The target is the carboxypeptidase regulatory-like domain-containing protein from Alphaproteobacteria.

Target sequence: MSKADPAVRRQIEALIAVEIAAYPVGDRAGRMTVEAFKANLREPRPVTVNFSGGITQKCWSVTRGDGCYRVIYLPSAGYFSLCVESDFGPLDIGVHGDAIGCYASV

Starting minibinder sequence: SPAEAFVREAREAIRRARRRGEDQEIESGEGVRLVAKVKREGNYIKIVITVTKPNGRSARFILPFSDGPRMSKIEEKALEMFLEEILEFLRRKN

The two are predicted to dock like this:
């Protein structure tokens, strides 16, 4: 683990905490979405992600994955990505934004 | 190119597998083979795709689809990226 990894992990956790605190929970759907996201949230862990054009980048997985989809944080861009699982690792599919939005897309 | 033509055929085979809920198989004149196996798991239709080159090298992909009548925008994006990965796999020499 590089010396920068703990700082990046804390940054990701802070972003997610802000996002959870701000998420609209005035109705049942919003509350269910936040609770499902929290249940799947995991300590940010490094992962190599595949992007269009044969590009790979070090990213950070933030959900446990469901065998199909996984949410990752892309440090170079400063946003989250919804990925699909593959034998080559997670594949970025161009669904970017905040973590809950990516998670709830599927 | 032959790889691009195969990817177009792969797209249609994957769409048929999702639409019909039935396994699909295609093979190019150059011996590239795709097998798409349909597996139901909870609220998903998982399509397990194995692409095999004539040299015996293979790669496996799993595409989840909801069981609704049409592909969602997210599912279309996932399919597009998988087709890109298949194309890249076919173009590699190994």
């Amino acid at each position: 683990m590089s010396k920068a990894d703990p700082a990046v992990r804390r940054q990701i956790e802070a972003l997610i905490a802000v996002e959870i605190a701000a998420y609209p929970v005035g109705d049942r759907a919003g509350r269910m979405t936040v609770e499902a996201f929290k249940a799947n949230l995991r300590e940010p862990r490094p992962v190599t992600v595949n992007f269009s054009g044969g590009i790979t980048q070090k990213c950070w997985s933030v959900t446990r994955g469901d065998g199909c989809y996984r949410v990752i944080y892309l440090p170079s861009a400063g946003y989250f990505s919804l990925c699909v699982e593959s034998d080559f690792g997670p594949l970025d599919i161009g669904v970017h934004g905040d973590a809950i939005g990516c998670y709830a897309s599927v | 190119s032959p790889a691009e033509a195969f990817v177009r055929e792969a797209r249609e085979a994957i769409r048929r597998a999702r639409r019909r809920g039935e396994d699909q198989e295609i093979e190019s004149g150059e011996g590239v083979r795709l097998v798409a196996k349909v597996k139901r798991e909870g609220n998903y239709i998982k399509i397990v795709i194995t692409v095999t080159k004539p040299n015996g090298r293979s790669a496996r992909f799993i595409l989840p689809f909801s069981d609704g009548p049409r592909m969602s925008k997210i599912e279309e994006k996932a399919l597009e990226m998988f087709l890109e990965e298949i194309l890249e796999f076919l173009r590699r020499k190994n």

All structures and binding effects described here are computed predictions, not measurements.

## Variant 1: E85->M

Binder E85, in helix 2, rests against target L91. In this model, E85->M appears to leave the binder far better at binding the target, and the variant becomes the running best. M85 keeps the L91 contact and also reaches target F88. A nonpolar side chain probably suits these hydrophobic neighbors better than a carboxylate, which is costly to shield from water.

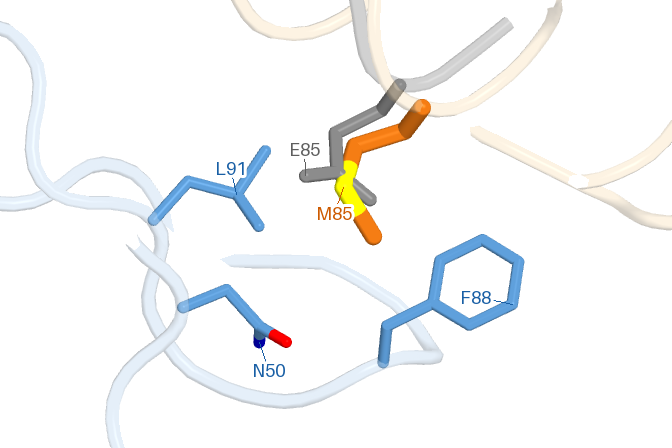
E85->M, with the old side chain in gray, the new one in orange, and target N50, F88 and L91 in blue. Here and below, any dashes link polar atoms that lie close in one sampled model; a bond that most other predictions lack is treated as absent in the text.

## Variant 2: Y44->K + E88->R

The binder is altered by Y44->K + E88->R. Y44, in strand 3, hydrogen-bonds to target D66 and touches C68 and Y69, while E88, in helix 2, hydrogen-bonds to the target G54 backbone. The predicted grip tightens, and both mutations are kept. K44 has no persistent contact, and R88 lies against G54. Added positive charge may suit the target's nearby acidic residues, but the contacts do not explain the gain, and neither mutation is tested alone.

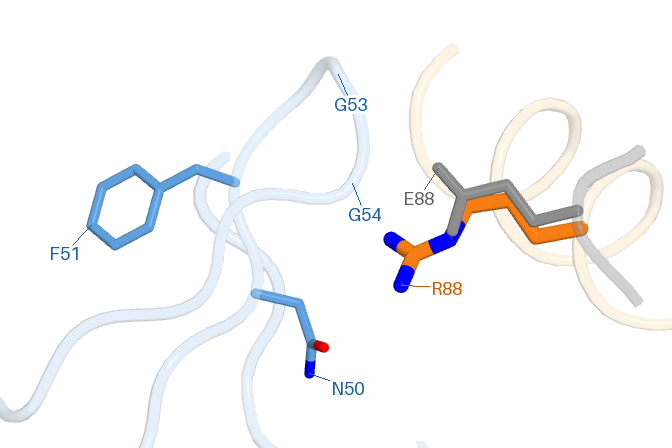
E88->R beside target N50, F51, G53 and G54.

## Variant 3: K77->W

Binder K77, in helix 2, touches target I93. With K77->W, the modelled association is disfavored relative to the running best, so K77 stays. W77 contacts both I93 and V95 of the target. Despite that wider reach, the rigid indole may fit here less comfortably than a flexible chain.

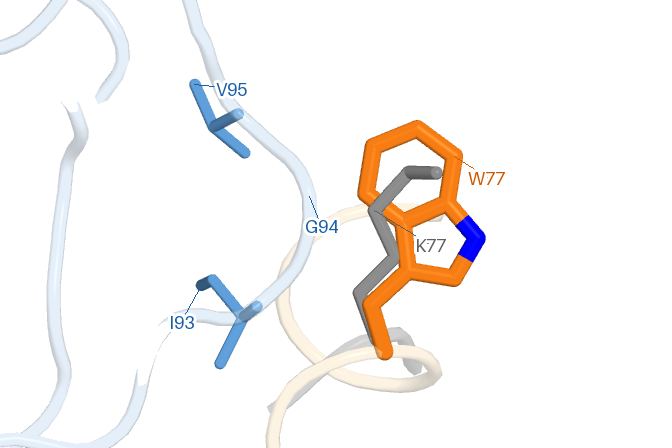
K77->W with target I93, G94 and V95.

## Variant 4: I74->F

Binder I74, in helix 2, sits against target S105 and V106. I74->F is predicted to destabilize the complex greatly and is dropped. The variant cannot be placed reliably on the target, so its contacts are unknown. The phenyl ring may be too large for the space that isoleucine fills.

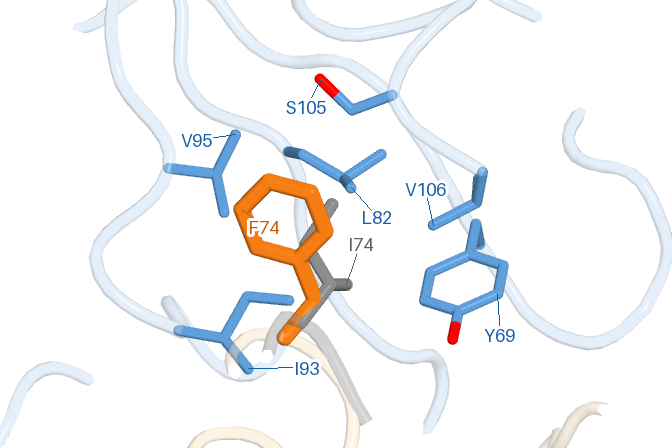
I74->F among target Y69, L82, I93, V95, S105 and V106.

## Variant 5: I45->N

Binder I45, in strand 3, makes no lasting contact with the target. The I45->N change increases predicted affinity and is carried forward. N45 makes no lasting contact either, so the interface offers no explanation. An effect on the binder's own fold is possible.

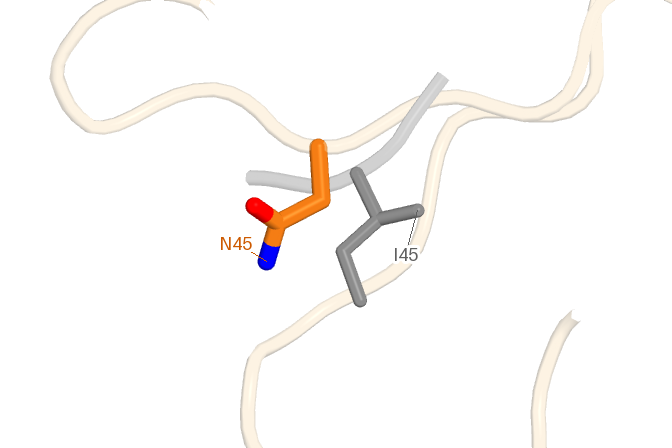
I45->N, with no target residue near enough to be drawn.

## Variant 6: F82->R + E84->D

In binder helix 2, F82 lies against target V84 and L91, while E84 hydrogen-bonds to target S52 and the G53 backbone. In the model, F82->R + E84->D leaves the binder much worse at binding, and the pair is discarded. No dependable binding geometry emerges. Arginine may bring charge into a hydrophobic patch, and aspartate may be too short for the hydrogen bonds, but their effects cannot be separated.

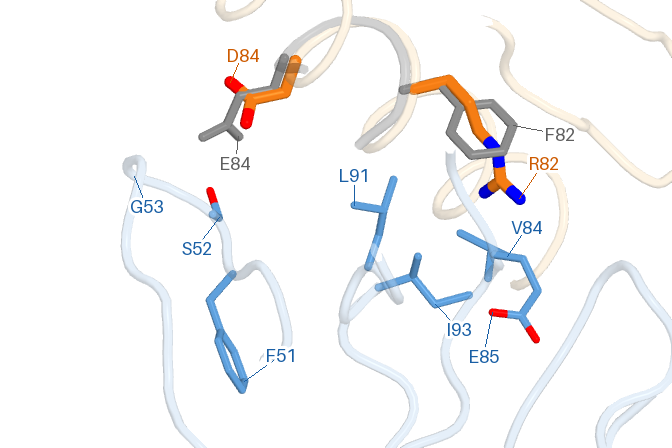
F82->R + E84->D laid onto the earlier design's pose, with target F51, S52, G53, V84, E85, L91 and I93.

## Variant 7: P64->F + E84->S

The binder receives P64->F + E84->S. P64, in strand 4, contacts target C68 and Y69, and E84 bonds to target S52 and G53. The computed grip loosens sharply, and the running best stands. F64 retains proline's partners, but S84 has no stable contact, and binder I74 shifts from target S105 to V95. The lost hydrogen bonds are a plausible cause, although the larger ring at 64 may also displace the binder.

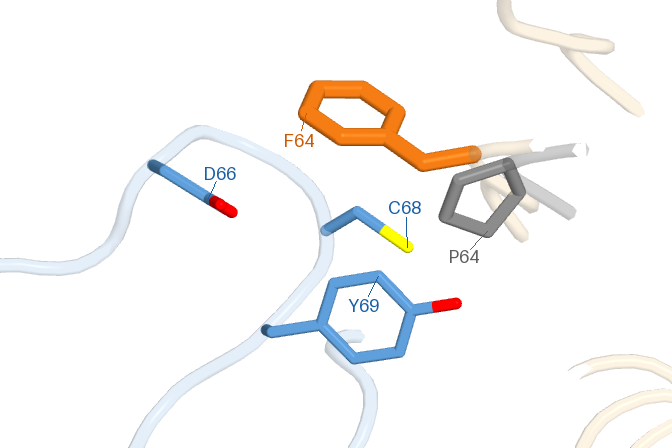
P64->F next to target D66, C68 and Y69.

## Variant 8: R60->Y + A78->Y

Binder R60, in strand 4, hydrogen-bonds through its backbone to target D87, and A78, in helix 2, grazes target V84 and I93. For the binder carrying R60->Y + A78->Y, predicted association is strongly disfavored, and neither mutation is kept. The bound arrangement is uncertain. Because a backbone bond needs no particular side chain, crowding by Y78 seems the likelier cause, though no variant isolates it.

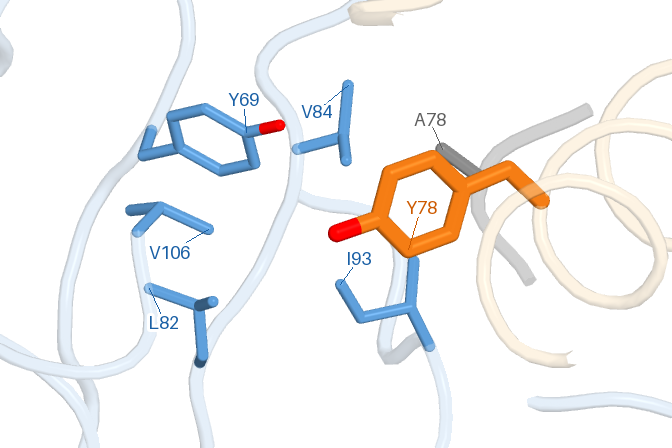
A78->Y with target Y69, L82, V84, I93 and V106.

## Variant 9: M81->H

Binder M81, in helix 2, nestles among target N50, F51, S52, L91 and I93. M81->H severely destabilizes the modelled complex, so methionine remains. H81 gains a hydrogen bond to the target D92 backbone but loses S52 and I93, and contacts elsewhere rearrange. A polar ring probably fills this largely hydrophobic site less well than methionine, and the new bond does not appear to compensate.

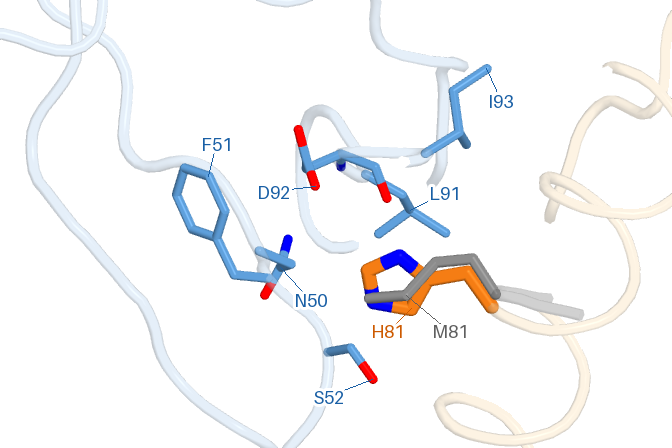
M81->H among target N50, F51, S52, L91, D92 and I93.

## Variant 10: K77->M

In the running best, binder K77 touches target I93 and V95. The K77->M change does not appreciably alter predicted affinity, and the variant is set aside. M77 keeps both contacts and adds target G94. Lysine's aliphatic stem may already supply much of the packing that methionine offers.

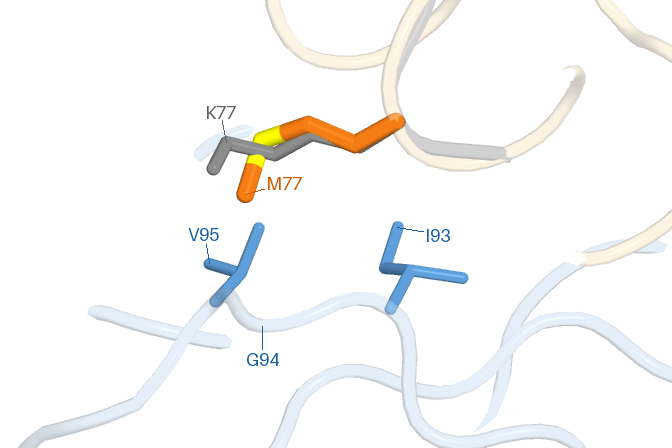
K77->M beside target I93, G94 and V95.

## Variant 11: E84->H

Binder E84 hydrogen-bonds to target S52 and the G53 backbone. In this model, E84->H appears to make the binder worse at binding, so E84 is retained. H84 touches both residues and still bonds to G53, but no longer to S52. This suggests that the bond between carboxylate and serine contributes to the interface.

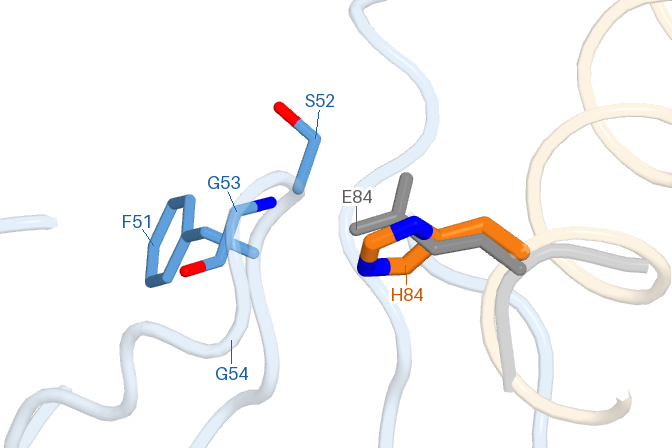
E84->H with target F51, S52, G53 and G54.

## Variant 12: S58->D + A59->T

Binder strand 4 is altered by S58->D + A59->T. S58 has no regular target contact, and A59 leans on target F88. The predicted grip tightens, making this the running best. D58 brushes target D87, T59 hydrogen-bonds to D87 while keeping F88, and binder I62 gains contact with target C68. Threonine's hydroxyl and methyl groups may suit these adjoining acidic and aromatic residues, but this variant alone cannot assign the credit.

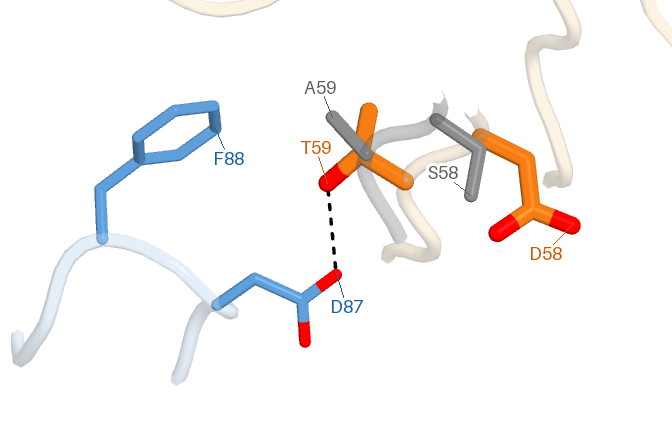
S58->D + A59->T near target D87 and F88.

## Variant 13: T59->A

Binder T59 bonds to target D87 and touches F88; T59->A restores alanine while leaving D58 in place. Computed association is disfavored relative to the running best, so T59 stays. A59 still meets F88, but the D87 bond disappears, as does the contact between binder I62 and target C68. Threonine therefore appears to contribute in its own right, probably through its hydroxyl.

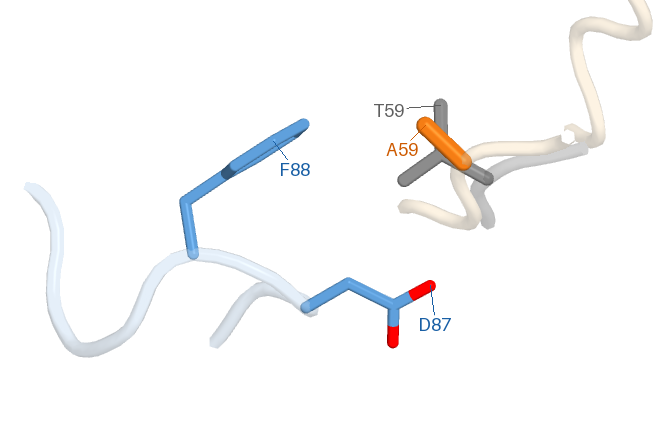
T59->A with target D87 and F88.

## Variant 14: F89->Q

Binder F89, in helix 2, rests on target F88. F89->Q is predicted to destabilize the complex and is not kept. Q89 still touches F88, but binder T59 loses its bond to target D87, and binder I62 parts from target C68. Packing between the two aromatic rings may help hold this edge of the interface in place.

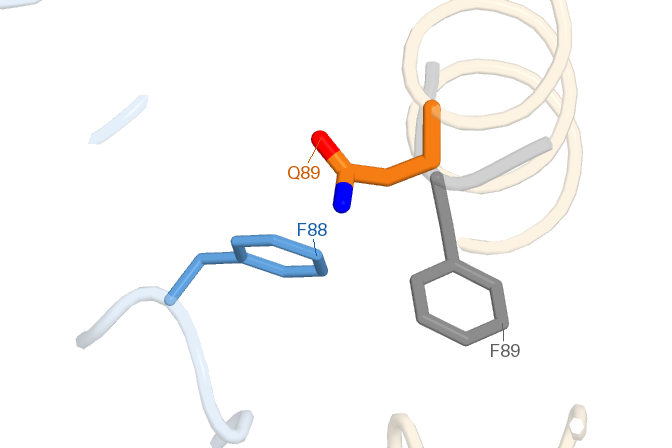
F89->Q beside target F88.

## Variant 15: I62->L + R88->L

Binder I62, in strand 4, contacts target C68, while binder R88 only skims target N50 and G54. The I62->L + R88->L change leaves expected affinity about the same, and the running best is unchanged. L62 preserves the C68 contact, and L88 finds no steady partner. A conservative swap and the loss of a marginal contact probably both cost little, although opposing effects could cancel.

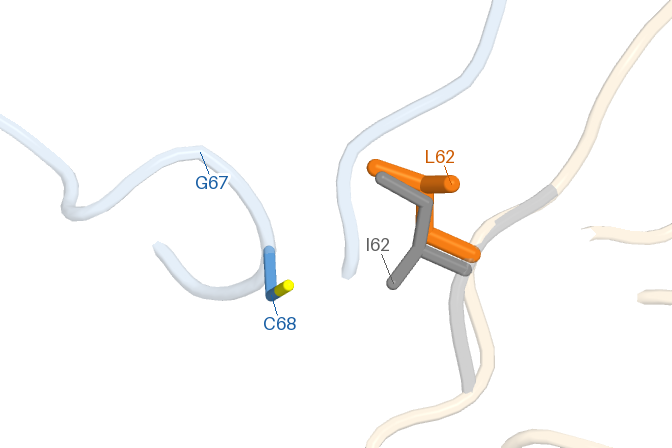
I62->L with target G67 and C68.

## Variant 16: T59->K + E84->T

Binder T59 hydrogen-bonds to target D87 and touches F88, and binder E84 bonds to target S52 and G53. As modelled, T59->K + E84->T leaves the binder far worse at binding, and both mutations are dropped. K59 keeps only F88, T84 has no lasting contact, and binder I62 loses target C68. Binder R60 gains a backbone-to-backbone bond with D87, but the side-chain hydrogen bonds lost at both sites likely outweigh it.

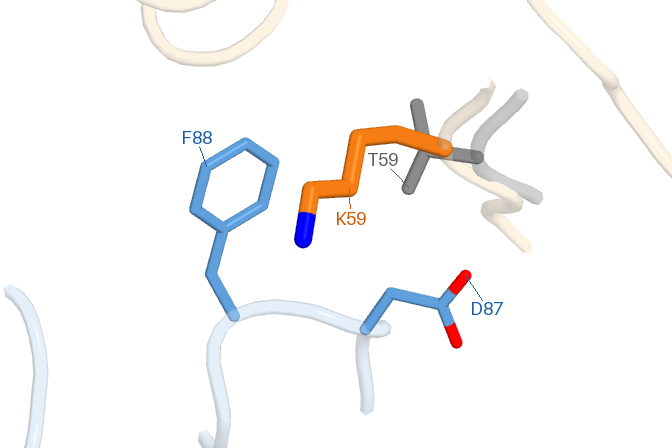
T59->K next to target D87 and F88.

## Variant 17: K77->M + F82->I

The binder is altered by K77->M + F82->I. K77 touches target I93 and V95, and F82 touches target V84 and L91. The predicted grip tightens, and both mutations are kept. M77 adds target G94, while I82 only grazes L91. Binder K44 forms a salt bridge with target D66, K46 meets target C68, and R60 gains a backbone-to-backbone bond with target D87. Losses include the bond from T59 to D87 and the contact of M81 with I93.

K77->M alone is neutral in an earlier background, which points to F82->I or the combination. A smaller nonpolar residue at 82 may let the binder settle differently.

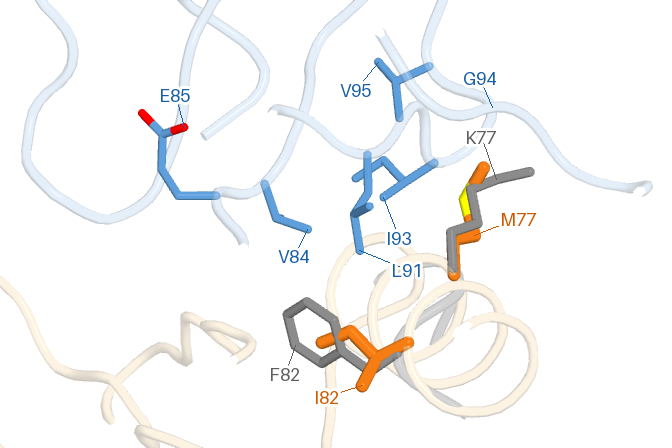
K77->M + F82->I with target V84, E85, L91, I93, G94 and V95.

## Overall best design

Variant 17 ranks highest and is predicted to bind far better than the start. It carries Y44->K + I45->N + S58->D + A59->T + K77->M + F82->I + E85->M + E88->R.

Final sequence: SPAEAFVREAREAIRRARRRGEDQEIESGEGVRLVAKVKREGNKNKIVITVTKPNGRDTRFILPFSDGPRMSKIEEMALEMILEMILRFLRRKN

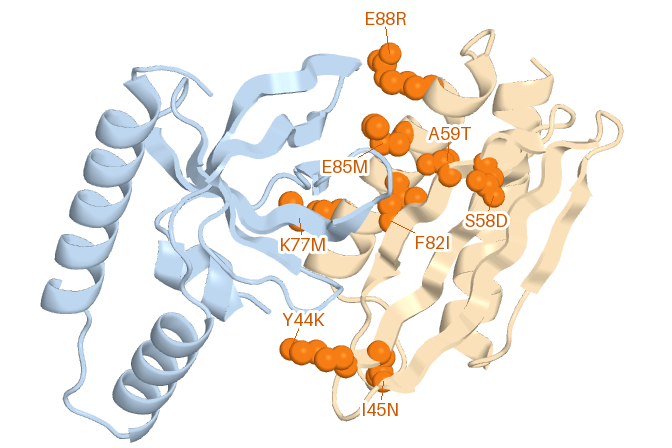
The final complex, with the target in pale blue, the binder in pale orange and the side chains that differ from the start as orange spheres.

## What the target favors

The predictions favor a nonpolar face on binder helix 2: methionine at 81 and 85 around target L91, phenylalanine at 89 against target F88, and isoleucine at 74. Position 77 accepts flexible lysine or methionine. Paired mutations suggest, less firmly, a small residue at 78 and a nonpolar one at 82.

Among polar positions, the predictions favor glutamate at 84, reaching target S52 and G53, and threonine at 59, although its bond to target D87 is absent from the final model. Binder strand 4 also pairs its backbone with target E85 and D87, while P64 rests on target C68 and Y69.

The predictions argue against bulky aromatics at 74 and 77 and against histidine at 81, glutamate at 85 or glutamine at 89. Large rings at 64 and 78 and charge at 82 are also suspect, and every variant that replaces E84 is predicted to bind less well.